Student: The target is a DUF2443 domain-containing protein from Helicobacter, possibly just one domain of it.

Its sequence is: MLQRIDQMTQEMENAKLELQIALNLVGLSMQEYIMIKRGAQDLPESVSLWALEEVNQRAEQLKHHLDRLNRLKKELFVF

The starting binder is this nanobody: EVQLVESGGGVVQPGRSLRLSCAASGFTISFYSMHWVRQAPGKGLEWIGNIGDDGSTNYNPSLKSLVTISRDDSTNTLYLQMNSLRAEDTAIYYCARSWVSPDDRELILLFLDSWGKGTLVTVSS

Co-folded model of the target and the binder:
Amino acid sequence: MLQRIDQMTQEMENAKLELQIALNLVGLSMQEYIMIKRGAQDLPESVSLWALEEVNQRAEQLKHHLDRLNRLKKELFVF
Amino acid sequence: EVQLVESGGGVVQPGRSLRLSCAASGFTISFYSMHWVRQAPGKGLEWIGNIGDDGSTNYNPSLKSLVTISRDDSTNTLYLQMNSLRAEDTAIYYCARSWVSPDDRELILLFLDSWGKGTLVTVSS
């Protein structure tokens, strides 16, 4: 059980790193990305829609890993 | 339709207290993690804290002595009590919802899935 949590935690951390790398490549901070995602800030002209979609895909991958880890933690606390 | 509407903002003097409200509709707040977030002029988003579906509260360590989050399930309303307000507490205050509660504050902000429009609090003499 601890090995499964450690592996999922590592997968989540890797997905977080991939998102950070994608953000760095397009010149966006996490804060700027969040504001753009909320519609509270315009996408900079220097960032193509293709580049933004790469960031979106990494964010969805991270969300997926976080969802899995959160689900496992809830299962452990129920028992 | 999911809606979150903040209220209670305004101009207050330093040292005073203020209570913000967030009226939720389209969902039951006790099934979710409910959060307060603020953004000061020229600054990024700052997570204030949350109240989880189990009623537990967590706060940004830099703010925990100044704020209290509560909710009223019968009115589907989230509250933020702020005490000893300072000029640096001037910000737009948002309530928001999530179903996942990561430990990293930036990840919390990334995955808030519904946000209110915000209420402005100005702390000025």

What is the site like?

Tutor: It is a helical surface where hydrophobic residues lie among charged ones. All structures and binding effects here are inferred by computation, not measured.

The binder's CDR3 loop supplies most of the contacts. Its L110 sits against target M30, Y33 and I34, and its F111 against target L62, K63 and L66. Binder V100 and P102 also meet L66, while D104 and L107 reach target K16. From the framework, L45 touches target Q31, I34 and M35, and W115 rests on target R38.

Student: Call the best design so far the reference, beginning with this one. Is predicted binding up, down or flat after L110D in the binder?

Tutor: Far down. The variant has no reliable modelled pose, so its contacts are unknown. Leucine covers target M30, Y33 and I34, and a short, charged aspartate would probably shed water there with little in return.

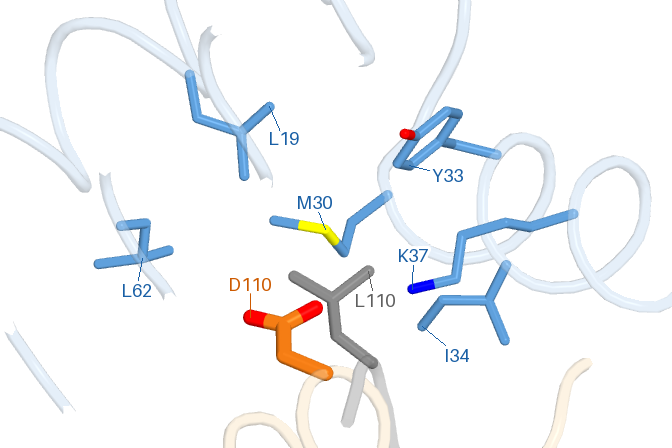
L110D is laid onto the reference pose near target M30, Y33 and I34, with the old side chain gray, the new one orange and target residues blue. In every panel, a dashed line is a polar contact in that particular model; the description keeps to bonds found in a majority of the models.

Student: Does the variant with P102M, L107W and L110Q show enhanced predicted affinity over the reference?

Tutor: No, greatly diminished. In the reference, P102 touches target L66, L107 touches target K16, and L110 covers the patch around target Y33. The variant cannot be placed with confidence. A polar glutamine on that patch is a plausible cause, but the mutations cannot be judged separately.

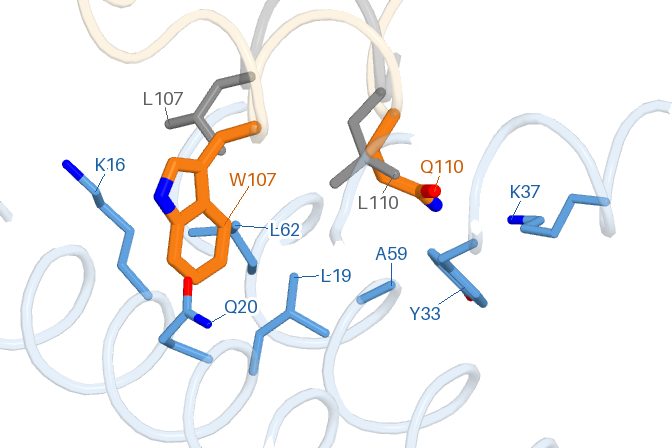
L110Q and L107W are shown with target K16, L19, Y33 and L62.

Student: Are V100Y, E106F and F111W together expected to compromise recognition of the target?

Tutor: Yes, severely, in the prediction. Originally V100 meets target L66 and N70, E106 lies on target M30, and F111 on target L62, K63 and L66. No dependable pose emerges afterward. Larger aromatic side chains may crowd the interface, though no single one can be blamed.

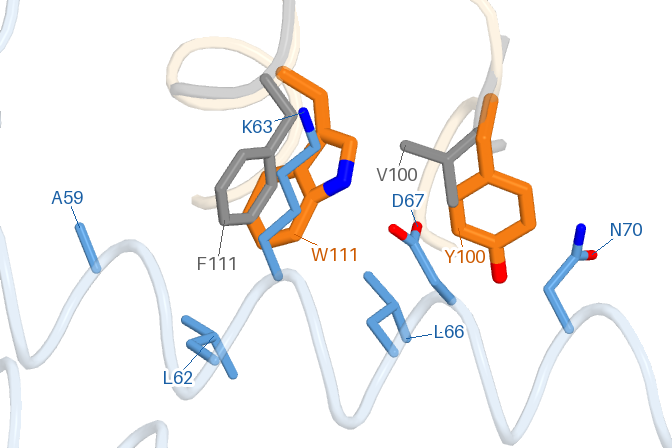
F111W and V100Y appear beside target L62, K63, L66 and N70.

Student: Is the L110F variant a stronger or weaker binder than the reference?

Tutor: Weaker, as modelled, and its placement is uncertain. Phenylalanine is hydrophobic too, so the surface formed by target M30, Y33 and I34 seems to select for size or shape as well.

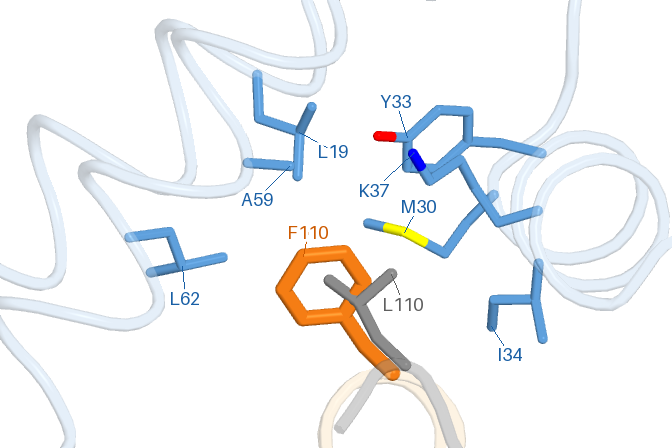
L110F is drawn among target M30, Y33, I34 and K37.

Student: Would ordering P102T, D104E and L110H together give me a better binder than I have now?

Tutor: No, a much worse one is predicted. The reference has P102 on target L66, a salt bridge from D104 to target K16, and L110 on its hydrophobic patch. Without a trustworthy pose, I cannot say what survives. Glutamate keeps the charge, whereas histidine puts a polar ring in place of leucine, making it a suspect but no more.

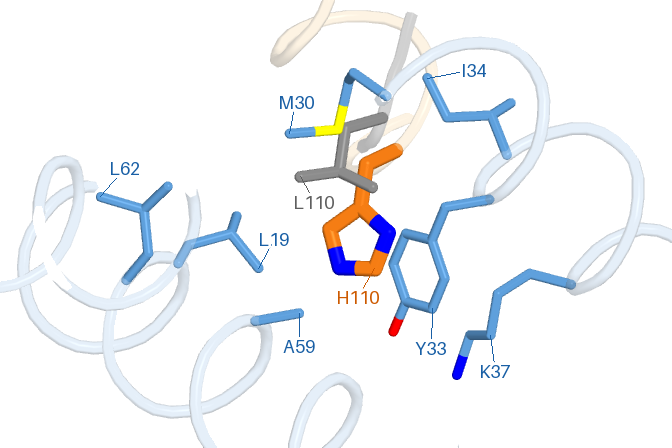
L110H is shown near target M30, Y33, I34 and L62.

Student: If F31E went into the binder, would the complex be more or less stable?

Tutor: More stable, by the computation, so this variant becomes the reference. Binder position 31 is in CDR1, and neither side chain holds a steady contact with the target. Elsewhere, binder L45 loses its contact with target I34. The contacts do not explain the gain.

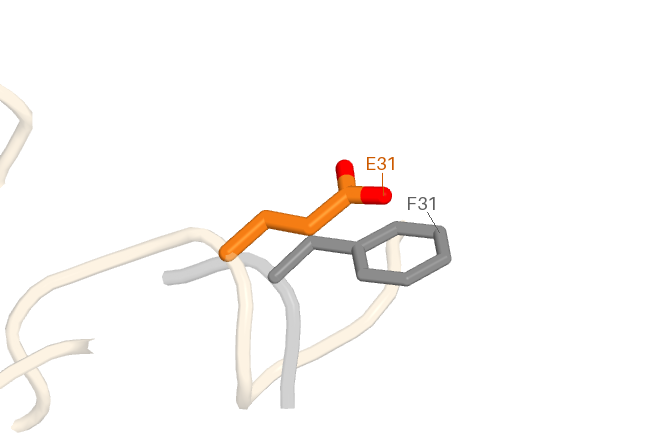
F31E is shown with no target residue close enough to draw.

Student: With E31 carried forward, is binding up, down or flat after L110D?

Tutor: Predicted binding is again far down. Leucine's packing against target M30, Y33 and I34 gives way to an unresolved pose. The same result in both backgrounds suggests that this patch tolerates a negative charge poorly.

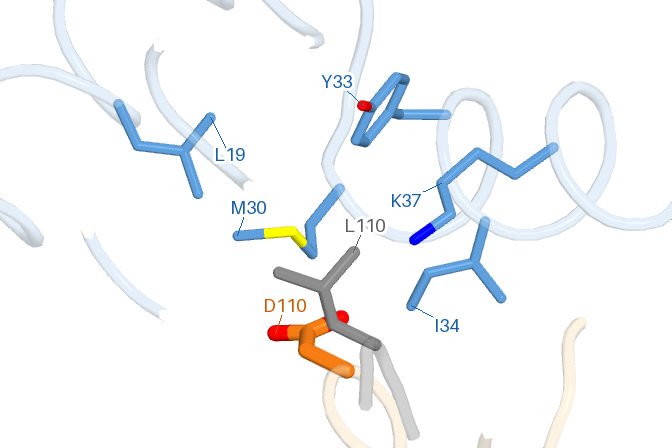
L110D is overlaid on the reference pose beside target M30, Y33 and I34.

Student: Does L110F show enhanced affinity over this reference?

Tutor: No, computed affinity is greatly diminished. This time there is a pose to read. The ring keeps target M30, Y33 and I34 and also reaches L19, A59, L62 and K63. Meanwhile binder L107 loses target L62, and binder V100 shifts from target D67 to N70. The larger ring may push the loop out of its preferred fit, so touching more residues need not help.

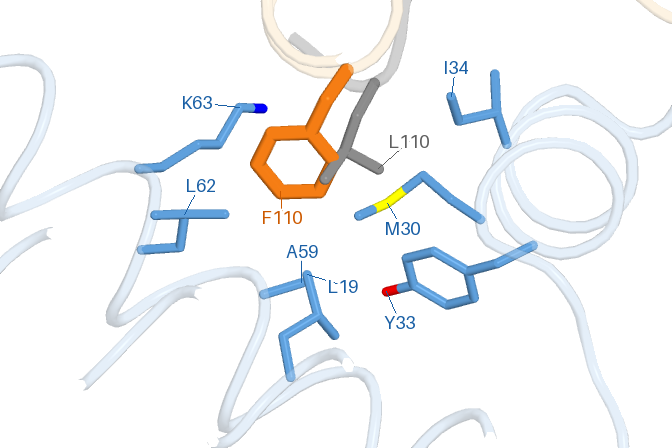
L110F is drawn with target L19, M30, Y33, I34, A59, L62 and K63.

Student: Does V100T compromise recognition?

Tutor: Yes, predicted recognition suffers. Valine lies against target L66 and D67. Threonine instead hydrogen-bonds to target N70, and binder F111 loses target L62. The mutation swaps a methyl for a hydroxyl, and the new bond apparently does not repay the lost packing.

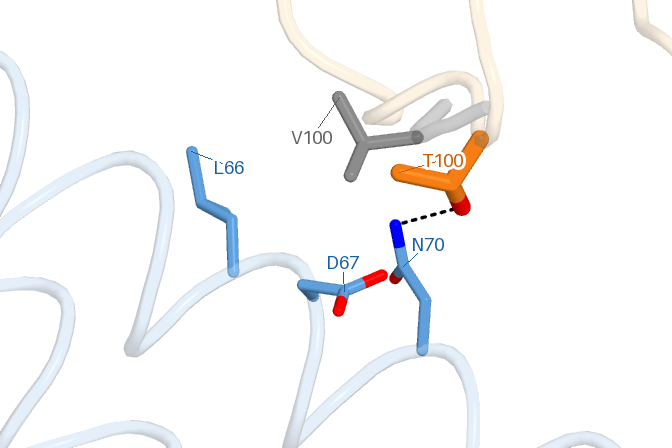
V100T appears beside target L66, D67 and N70.

Student: Is the variant with D104Q, L107T and L109T stronger or weaker than the reference?

Tutor: Much weaker in the prediction, with no reliable pose. Glutamine removes the charge that pairs with target K16. The threonines replace L107, which lies on target K16 and L62, and L109, which only grazes target Q31 and I34. Lost charge and lost hydrophobic bulk could both contribute.

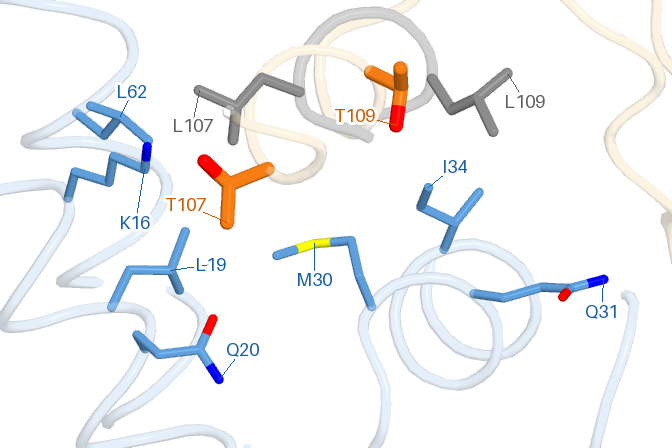
L107T and L109T are shown with target K16, Q31, I34 and L62.

Student: Would ordering P102L get me a better binder?

Tutor: No, expect an equivalent one, so the reference keeps proline. Either residue contacts target L66. Binder W99 gains packing against target K63 and binder L109 against target I34, while V100 trades target D67 for N70. Position 102 evidently can do without proline's rigid ring, but these shifts bring no clear benefit.

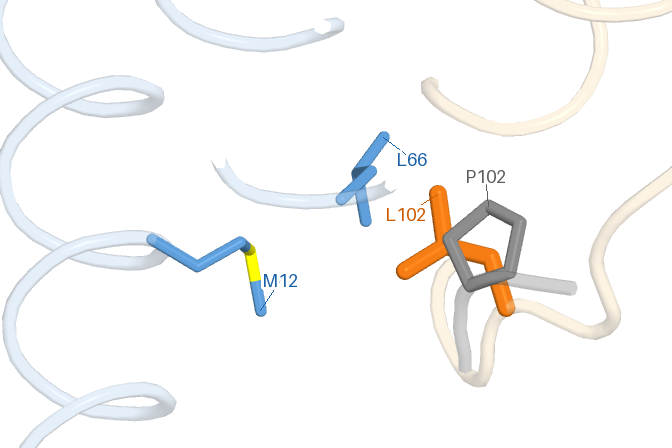
P102L is drawn near target M12 and L66.

Student: With L109V, would the complex be more or less stable?

Tutor: Far less stable, as modelled. L109 only brushes target Q31 and I34, yet the valine variant has no settled pose. Such light contact does not account for the loss. Perhaps leucine supports the shape of CDR3 in a way that the shorter, beta-branched valine cannot.

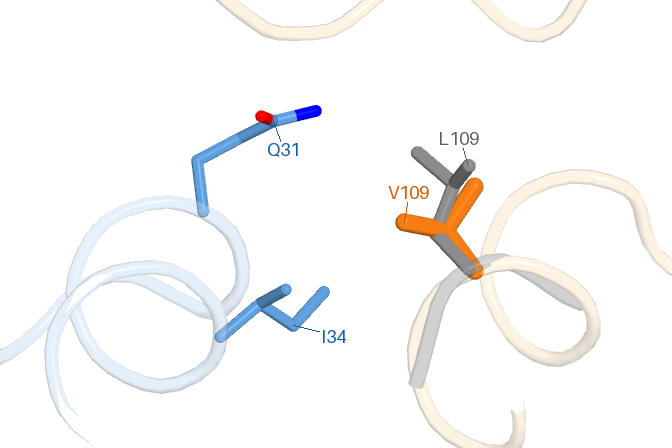
L109V is shown beside target Q31 and I34.

Student: Up, down or flat after P102L, L107F and F111R together?

Tutor: Far down, by prediction. The original residues cover target K16, L62, K63 and L66 between them, and their replacements cannot be located reliably. P102L is neutral alone, which points toward the other mutations or the combination. Arginine would bring a positive charge to the target's leucines and K63, a plausible mismatch.

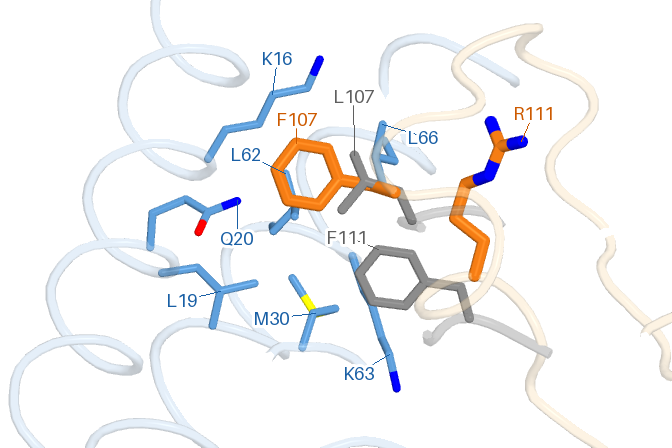
L107F and F111R appear with target K16, L62, K63 and L66.

Student: Does the L109A variant show enhanced affinity?

Tutor: No, its predicted affinity is sharply diminished. Leucine's faint contact with target Q31 and I34 again gives way to an uncertain pose. Alanine is not beta-branched, so branching cannot explain both results. Both replacements are smaller, suggesting that the loop needs leucine's bulk.

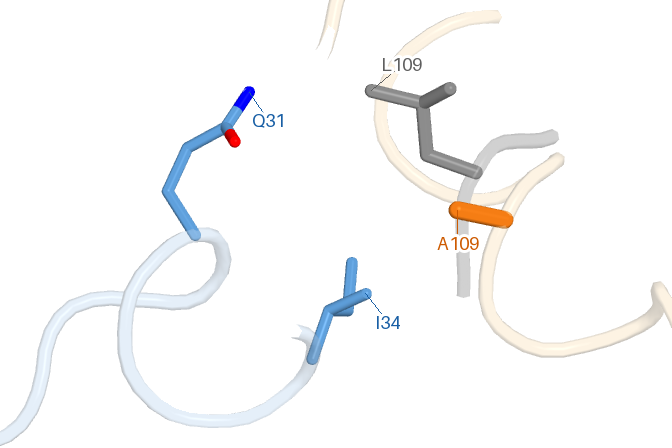
L109A is drawn next to target Q31 and I34.

Student: Does W99D compromise recognition of the target?

Tutor: No, predicted recognition improves, and this becomes the reference. Tryptophan at this CDR3 position hardly reaches target D67 and N70. Aspartate forms a salt bridge with target K63 and a backbone hydrogen bond to N70, while binder V100 gains contact with K63. These gains seem to outweigh having the like charge of target D67 nearby.

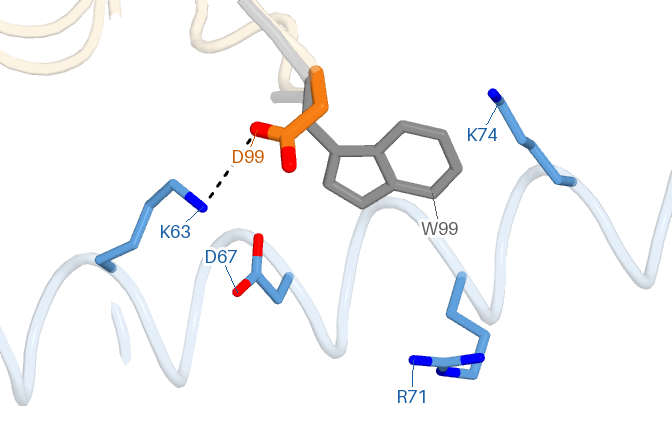
W99D is shown with target K63, D67, R71 and K74.

Student: On top of E31 and D99, do V100S, P102Y and R105E make a stronger or weaker binder?

Tutor: Stronger, as computed, and all are kept. Valine lies against target K63, L66 and D67, whereas serine only skims K63 and D67. Tyrosine keeps proline's contact with target L66 and adds hydrogen bonds to K63 and D67. Binder position 105, also in CDR3, has no steady contact before or after.

Elsewhere, framework Y94 meets target R38, binder L110 gains a backbone hydrogen bond to target K37, and binder L107 leaves target K16 and gains L66. Tyrosine's ring and hydroxyl plausibly suit this mixed surface, and serine may leave room for them, but no variant isolates any of these mutations.

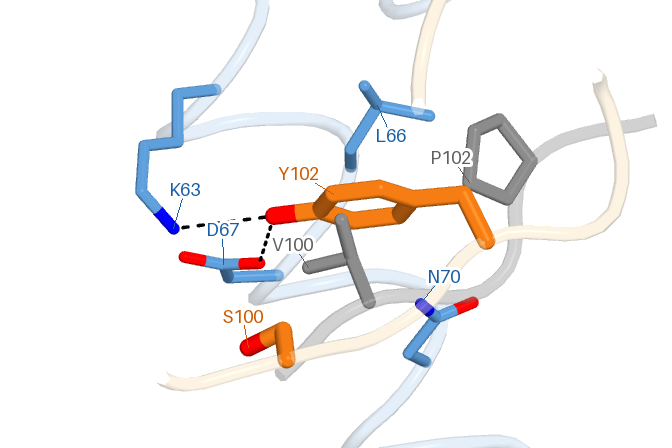
P102Y and V100S are drawn with target K63, L66, D67 and N70.

Student: Which design ranks best overall?

Tutor: That one, carrying F31E, W99D, V100S, P102Y and R105E. It is predicted to bind far better than the start, and its modelled interface is confident.

Its sequence is: EVQLVESGGGVVQPGRSLRLSCAASGFTISEYSMHWVRQAPGKGLEWIGNIGDDGSTNYNPSLKSLVTISRDDSTNTLYLQMNSLRAEDTAIYYCARSDSSYDDEELILLFLDSWGKGTLVTVSS

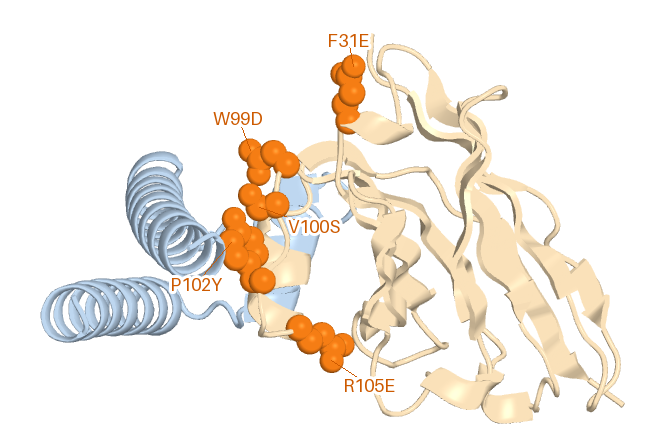
The whole final complex shows the target in pale blue and the binder in pale orange, with side chains that differ from the start as orange spheres.

Student: So what does this target want from a binder?

Tutor: The predictions favor a closely fitted hydrophobic core with polar partners beside it. That means leucine at binder position 110, against target M30, Y33 and I34, and phenylalanine at 111, against target A59, L62, K63 and L66, although 111 is never changed alone. Binder E106 and L107 add packing on target M30 and L66. In the framework, L45 holds target Q31 and M35, while Y94 and W115 meet target R38.

Around target K63 and D67, they favor aspartate at binder position 99 and tyrosine at 102, the latter in the company of S100 and E105. They also prefer glutamate at binder position 31, for no visible reason. They argue against aspartate or a bulky ring at 110, threonine alone at 100, and shortening L109, however little it touches the target.